# Nanobody swaps against a glutathione transferase

The target is a glutathione transferase from Burkholderiaceae: MRVQFRSSTTLVEIAKAVIHRSQAFQASRYLASLSTGFGLSSHSRQESFMLKIHHLGHSQSERVVWLCEELSVPYELEKYTRDAVTRLSPPELKALHPLGAAPLVEVEGMLLAESAAIVEFILARYGHGRLQLAPDHPDFASYLYWFHFANGNLQPVMGRSMMVGRCGLAPDHPIQASVQERLDKVLALLEARLAQNDYLAGSDFTAADIMSVFSLTTMRLFHSVDLTPYPYILAYLQRIGARPAYQRAMAKGDPDLTPLLT

The starting nanobody, numbered sequentially along its chain: QVQLQESGGGLVQAGGSLRLSCAASGRTDSILNMGWFRQAPGKEREFVAAIFLSTGTANYADSVKGRFTISRDNAKNTVYLQMNSLKPEDTAVYYCAARLIIGGINQLPYWGQGTQVTVSS

Predicted starting complex, target first:
Amino acid sequence: MRVQFRSSTTLVEIAKAVIHRSQAFQASRYLASLSTGFGLSSHSRQESFMLKIHHLGHSQSERVVWLCEELSVPYELEKYTRDAVTRLSPPELKALHPLGAAPLVEVEGMLLAESAAIVEFILARYGHGRLQLAPDHPDFASYLYWFHFANGNLQPVMGRSMMVGRCGLAPDHPIQASVQERLDKVLALLEARLAQNDYLAGSDFTAADIMSVFSLTTMRLFHSVDLTPYPYILAYLQRIGARPAYQRAMAKGDPDLTPLLT
Amino acid sequence: QVQLQESGGGLVQAGGSLRLSCAASGRTDSILNMGWFRQAPGKEREFVAAIFLSTGTANYADSVKGRFTISRDNAKNTVYLQMNSLKPEDTAVYYCAARLIIGGINQLPYWGQGTQVTVSS
């Protein structure tokens, strides 16, 4: 069986006119595919990576670094540090996408955005059925639910709680109380699920876990949430923290951070 | 299928000014943003400035903020880099880049040939 798939190779040409024609067929490449590599990269980079991860430190882009470590997918890591004053993406990352958000992944001639879409793309193209449940699996609907729970419920409620908390409202203010109540319900739902299962989709670690762990850990750098009421979430985070791929991903992407597993 | 033509490079004394231009042709209705990168000898290519064509939102590297201004002329599919208060460390080949968006998906950038900027002390 032949995979209809061609590597993104840029021809780099010595003559100026030839370089212009080469760019017309393959963007942003010099000296042909012959030996000089991609994007003015050294020739050694031509053989290394199908993927380039634009990783913002202390951000949800850890999901993609971690996924690639779990799958043993080769990747190049471009690291960005948050602005010291605004805590937002630096200008060179903001320039890549109108929303200025990470993760961003270069793959197959595209720059993909949306962490869930990126994770699904990598699973479909490079995962070979790993870290997901097949459509005919009896827990497939649960896998989908918990995969999308991360960006549909967990991260948004953490973000809303964080922003409302910065307004300095009294604890009994109706808006503050409403946001806290919703956060409590979301965490209780996670707690109940993990009381019955080692992982979110069931007995096996899947991409559903990769999607949710950021909000339960690294995101707490920006929004302090007390997890002591949730012993099953805490036990789950200890299982996550023991995974060698998680340890490698965090060490590569955020070497200055001790993962917030408690 | 976008071609980029840079102009405006040259030699200038420290403290001087230059204005770079980059005109885009071909499939210009799909351009999301345009910008400038630079590469000094023996160094990696680095981001300088970029502008989103639809909103005019600009982003600048810290090293040039306050000295460089990127602007657009959408009628001409051209962006400009006004470089003021130039320093010897601004000496580099300056590359124009344009990134397309097709079907909501950003594409890898198209690059110009580069234009040399040399700032003498």

All structures and binding outcomes here are computed predictions, not laboratory measurements.

## Asn106 to Thr and Leu108 to Phe

True or false: swapping the binder's Asn106 to Thr and Leu108 to Phe weakens binding? True, predicted binding is far weaker.

Both sit in the CDR3 loop. Asn106 hydrogen-bonds to the backbone of target Leu96 and pairs its own backbone with target Leu111. Leu108 rests against target Glu106 and Gly109, pairing backbones with the latter. The variant cannot be placed reliably, and either swap could be responsible.

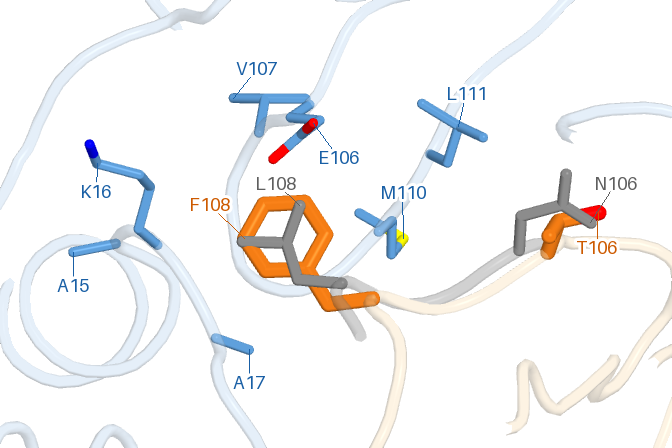
Asn106 to Thr and Leu108 to Phe, with old side chains gray, new ones orange, and target residues including Glu106, Met110 and Leu111 blue. These views use one predicted model apiece and draw its polar contacts as dashes; a bond that most other predictions lack is treated as absent in the text.

## Asn106 to Lys

What is your verdict on binder Asn106 to Lys: a help, a hindrance, or neither? A large hindrance, the prediction says.

Asparagine fits beside target Leu96 and Leu111, whereas lysine yields no dependable binding geometry. A long, charged side chain probably suits these leucines poorly.

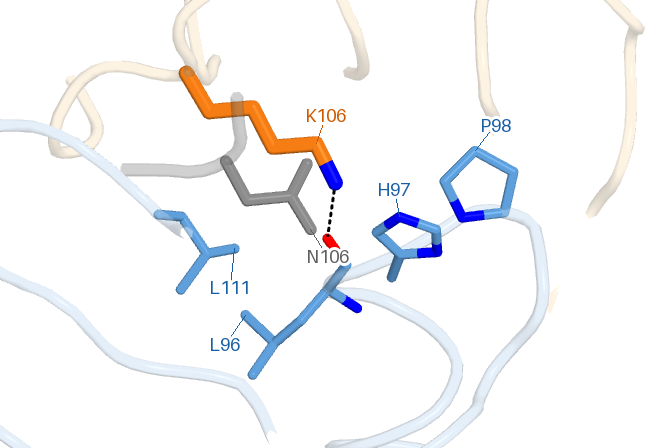
Asn106 to Lys, with target Leu96, His97, Pro98 and Leu111.

## Gln107 to Arg and Pro109 to Gly

Help me check this: do Gln107 to Arg and Pro109 to Gly, both in CDR3, make a better binder? No, a poorer one is predicted, so we keep the starting design.

Gln107 only grazes target Gly109 and Met110, and Pro109 has no lasting partner, yet the variant's placement is uncertain. Glycine may loosen the loop, but the contacts do not explain the result.

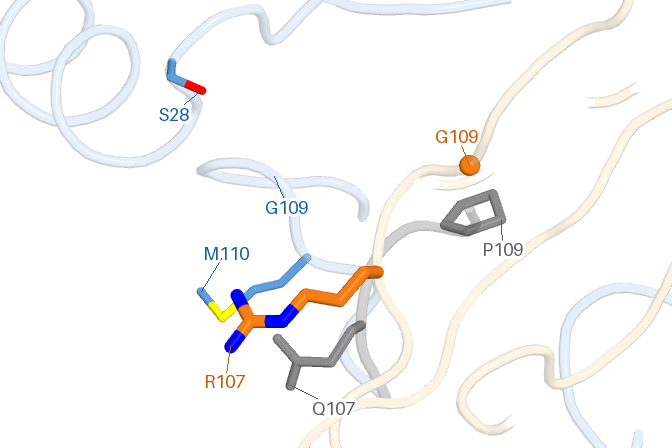
Gln107 to Arg and Pro109 to Gly, with target Ser28, Gly109 and Met110.

## Leu108 to Ala

True or false: the binder holds less tightly with Leu108 to Ala? False; it is predicted to bind more tightly and becomes the best design so far.

Alanine keeps the backbone hydrogen bond and contact with target Gly109 but gives up leucine's contact with target Glu106. The binder shifts, and its Arg99 gains a salt bridge to that glutamate. The smaller side chain plausibly makes room for the charges to meet.

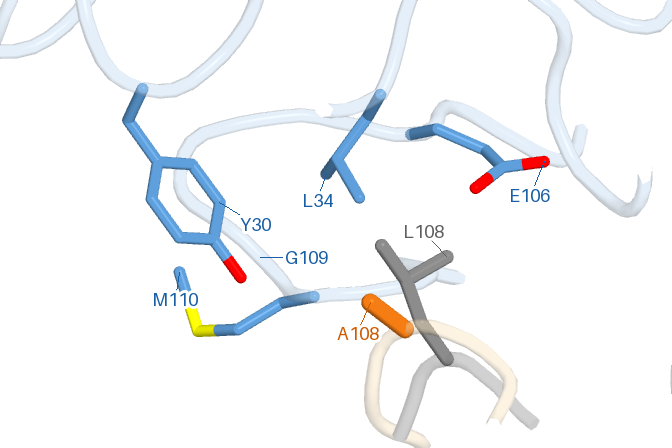
Leu108 to Ala, with target Glu106, Gly109 and Met110.

## Leu32 to Arg and Gln107 to Leu

Do the binder swaps Leu32 to Arg and Gln107 to Leu help, hinder, or do neither? They greatly hinder modelled binding.

Leu32, in CDR1, lies against target Pro98, while Gln107 skims target Gly109 and Met110. After the swaps, no convincing complex emerges. Arginine may be a poor partner for the nonpolar proline ring, though this step does not isolate it.

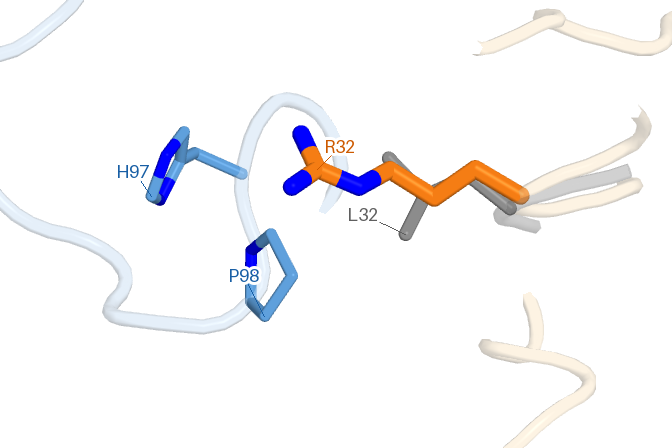
Leu32 to Arg, with target His97 and Pro98.

## Ala108 to Phe

Would you say Ala108 to Phe gives a better binder than the best design so far? No, it is predicted to be far poorer.

Alanine sits close against target Gly109, bonded backbone to backbone; phenylalanine leaves the binder without a reliable position. With alanine also outperforming leucine, space here appears limited.

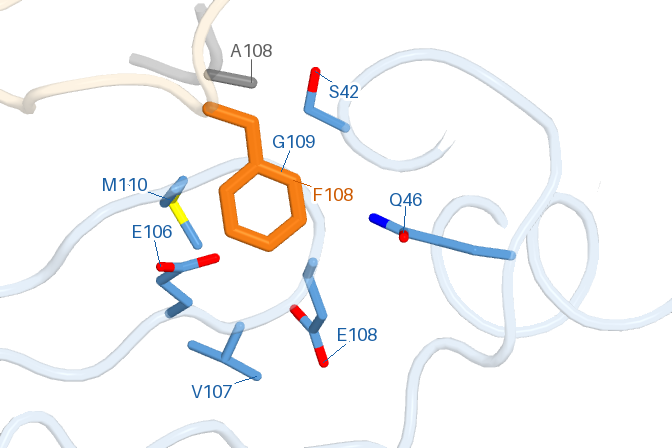
Ala108 to Phe, with target Gln46, Glu106 and Gly109.

## Pro109 to Trp

True or false: Pro109 to Trp loosens the binder's hold? True, and by a wide predicted margin.

Proline has no persistent target contact to lose, so contacts cannot tell us why the complex becomes uncertain. Perhaps its rigid ring shapes CDR3, which would also fit the earlier setback involving glycine.

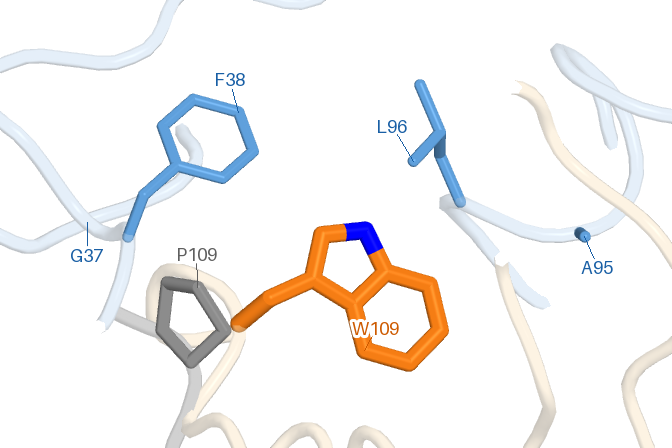
Pro109 to Trp, with target Gly37, Phe38, Ala95 and Leu96.

## Asn33 to Asp

How would you judge Asn33 to Asp, in the binder's CDR1: help, hindrance, or neither? A severe hindrance to computed binding.

Asparagine hydrogen-bonds to the backbone of target Ala95, and the variant has no trustworthy placement. Aspartate is similar in shape, but its charged side chain cannot donate a hydrogen bond and may sit badly near backbone oxygens.

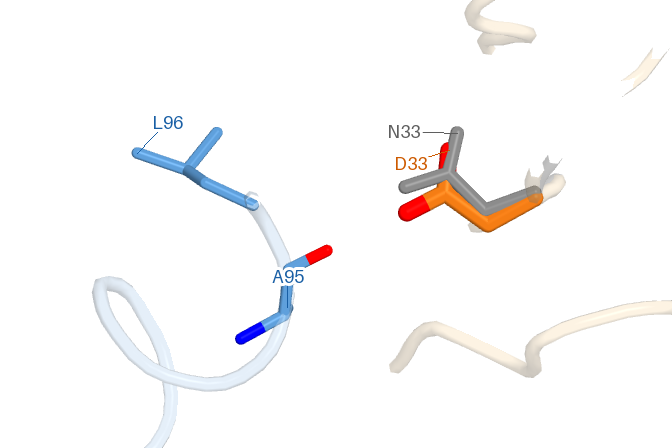
Asn33 to Asp, overlaid on the earlier design's pose, with target Ala95 and Leu96.

## Arg99 to Lys

Can you check for me whether Arg99 to Lys, in CDR3, makes a better binder? It makes a much poorer one, according to the prediction.

Arginine forms the salt bridge to target Glu106. Lysine keeps the charge, yet no clear binding arrangement results. Arginine's reach and broad hydrogen-bonding tip probably matter too.

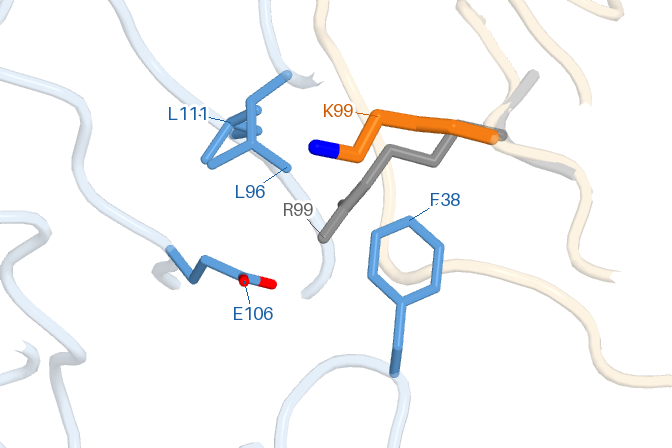
Arg99 to Lys, overlaid on the earlier design's pose, with target Glu106 and Leu111.

## Leu32 to Asn and Ile101 to Glu

True or false: the binder grips less tightly with Leu32 to Asn and Ile101 to Glu? False; predicted binding improves, and both swaps join Ala108 in the best design so far.

The binder shifts, and Asn32 lacks leucine's contact with target Pro98. Position 101, in CDR3, has no steady partner before or after. Polar side chains may suit these spots if they face water, but the contacts leave the gain unexplained.

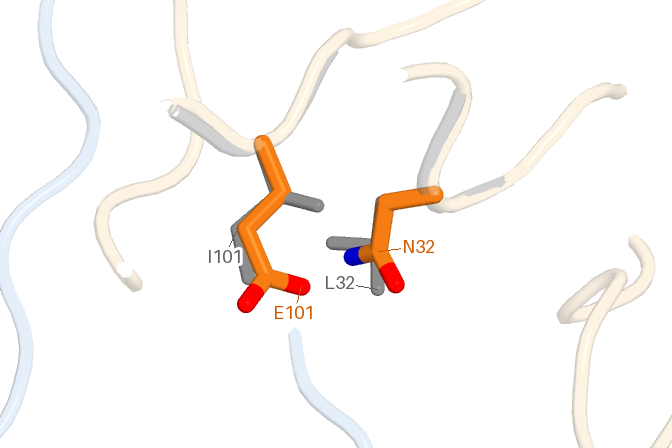
Leu32 to Asn and Ile101 to Glu, with the old binder overlaid on the new pose and no target residue close enough to draw.

## Phe52 to Tyr and Asn106 to Asp

Your verdict, please, on binder Phe52 to Tyr with Asn106 to Asp: helpful, harmful, or neither? Very harmful to predicted binding.

Phe52, in CDR2, nestles against target Ala95, His97 and Pro98. In a shifted complex, tyrosine keeps the Pro98 contact and hydrogen-bonds to the backbone of target Lys94, Ala95 and His97. Asp106 retains asparagine's contact and backbone pairing with target Leu111. Stripping water from the hydroxyl or the new charge may cost more than the added bonds repay.

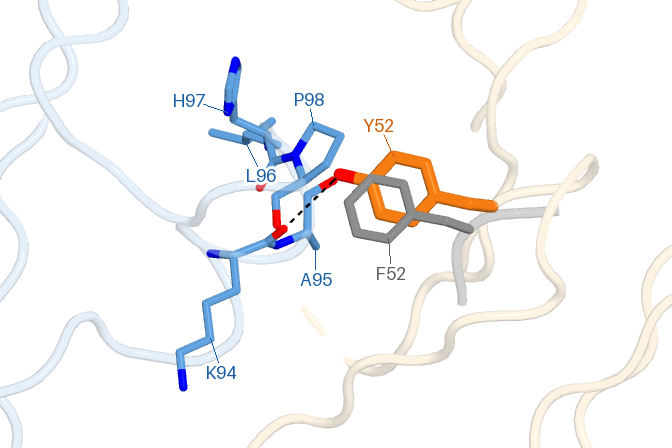
Phe52 to Tyr, with target Lys94, Ala95, His97 and Pro98.

## Asn33 to Tyr

I would value a second opinion: is the Asn33 to Tyr version a better binder? No, it is expected to bind far more weakly.

A large ring replaces the small amide that bonds to the backbone of target Ala95, and the binder's position becomes doubtful. Together with the aspartate result, this suggests a preference for something compact and neutral.

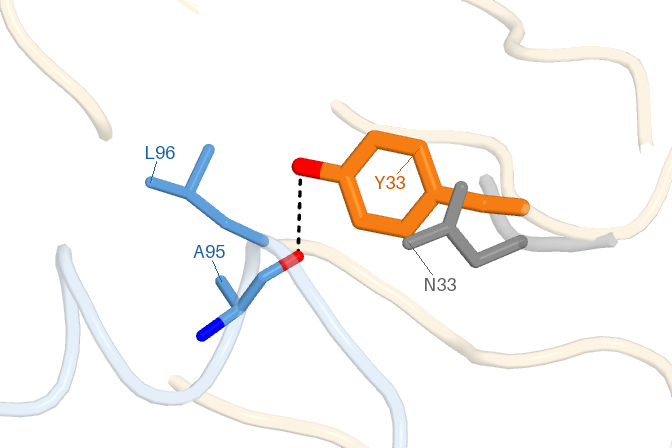
Asn33 to Tyr, with target Ala95 and Leu96.

## Asn106 to His

True or false: Asn106 to His makes the binder less tight? True; modelled binding falls sharply.

Asparagine lies against target Leu111 with their backbones paired, while histidine gives no credible fit. Its polar ring, like lysine's long chain, may be hard to accommodate here.

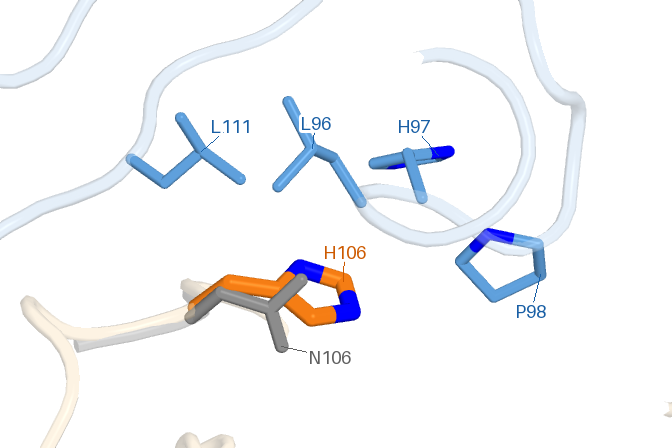
Asn106 to His, with target Leu96, His97, Pro98 and Leu111.

## Phe52 to Met and Asn59 to Arg

Are Phe52 to Met and Asn59 to Arg, in the binder's CDR2, a help, a hindrance, or neither? A major hindrance in the prediction.

Phe52 covers target Ala95, His97 and Pro98, and Asn59 meets the target helix at Pro91, Lys94 and Ala95. The variant finds no dependable placement. Losing the flat ring could matter, as could putting a positive charge near target Lys94.

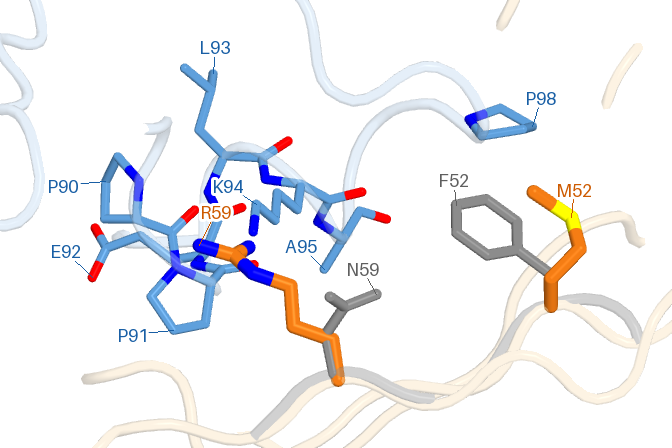
Phe52 to Met and Asn59 to Arg, overlaid on the earlier design's pose, with target Pro91, Lys94, Ala95 and Pro98.

## Phe52 to Ile and Arg99 to Asn

Could you tell me whether Phe52 to Ile with Arg99 to Asn beats the best design so far? No, this binder is predicted to be much poorer.

Isoleucine lacks the ring that meets target Pro98, and asparagine cannot form a salt bridge with target Glu106. Either loss might explain why no reliable complex appears.

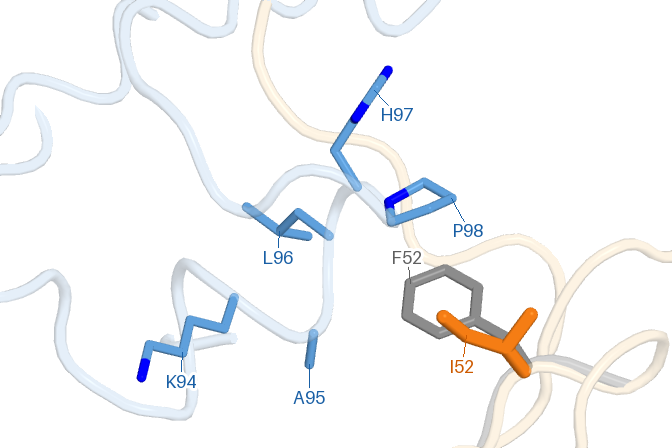
Phe52 to Ile, overlaid on the earlier design's pose, with target Ala95, His97 and Pro98.

## Asn106 to Ile and Gln107 to Leu

True or false: Asn106 to Ile with Gln107 to Leu weakens the binder? False; predicted binding is tighter, and both swaps are kept.

Ile106 preserves the contact and backbone pairing with target Leu111 and also reaches target His97. Leu107, like glutamine, only brushes target Gly109, Met110 and Leu111. The binder shifts, and its Asn33 loses the hydrogen bond to target Ala95, so that bond seems dispensable. Isoleucine's added nonpolar contact may explain the gain, but neither swap is tested alone.

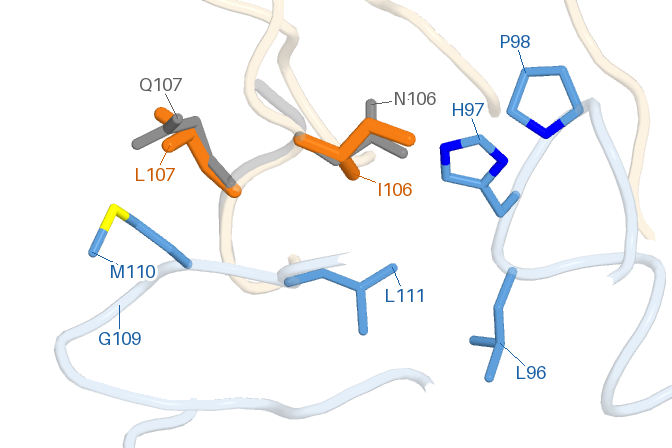
Asn106 to Ile and Gln107 to Leu, with the old binder overlaid on the new pose, beside target His97, Met110 and Leu111.

## What this target wants

The best design overall carries Leu32 to Asn, Ile101 to Glu, Asn106 to Ile, Gln107 to Leu and Leu108 to Ala, and is predicted to bind far better than the start.

Its sequence: QVQLQESGGGLVQAGGSLRLSCAASGRTDSINNMGWFRQAPGKEREFVAAIFLSTGTANYADSVKGRFTISRDNAKNTVYLQMNSLKPEDTAVYYCAARLEIGGIILAPYWGQGTQVTVSS

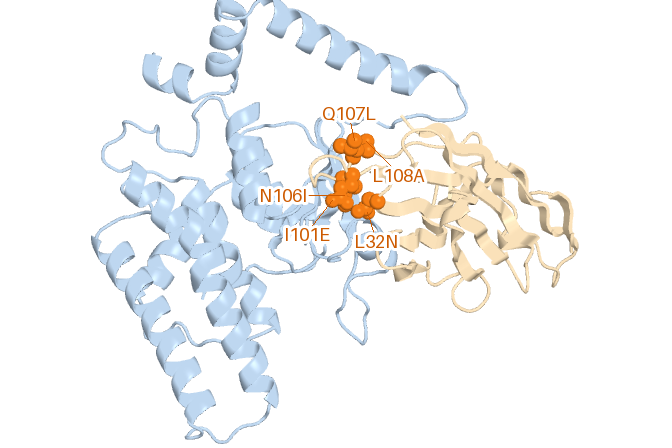
The whole final complex, with the target pale blue, the binder pale orange, and side chains that differ from the start as orange spheres.

The predictions favor a binder that covers the target's helix and loop from Pro91 to Pro98, using aromatic Phe47 and Phe52 and neutral Asn59. In CDR3, Ile106 and Ala108 pair backbones with target Leu111 and Gly109, Ile105 meets target Met110, and Arg99 bridges to target Glu106. In the final complex, binder Val2, Leu4, Pro109, Trp111 and Gln113 also hydrogen-bond to the target loop from Ser42 to Glu47, mostly through backbone atoms.

On the binder, the favored choices are a small residue at 108, arginine at 99, asparagine at 33, proline at 109, and a medium-sized, uncharged side chain at 106. The predictions argue against large rings at 33, 108 and 109, aspartate at 33, lysine at 99, and lysine or histidine at 106. They also favor keeping Phe52, with the caution that every replacement tried there comes with another swap.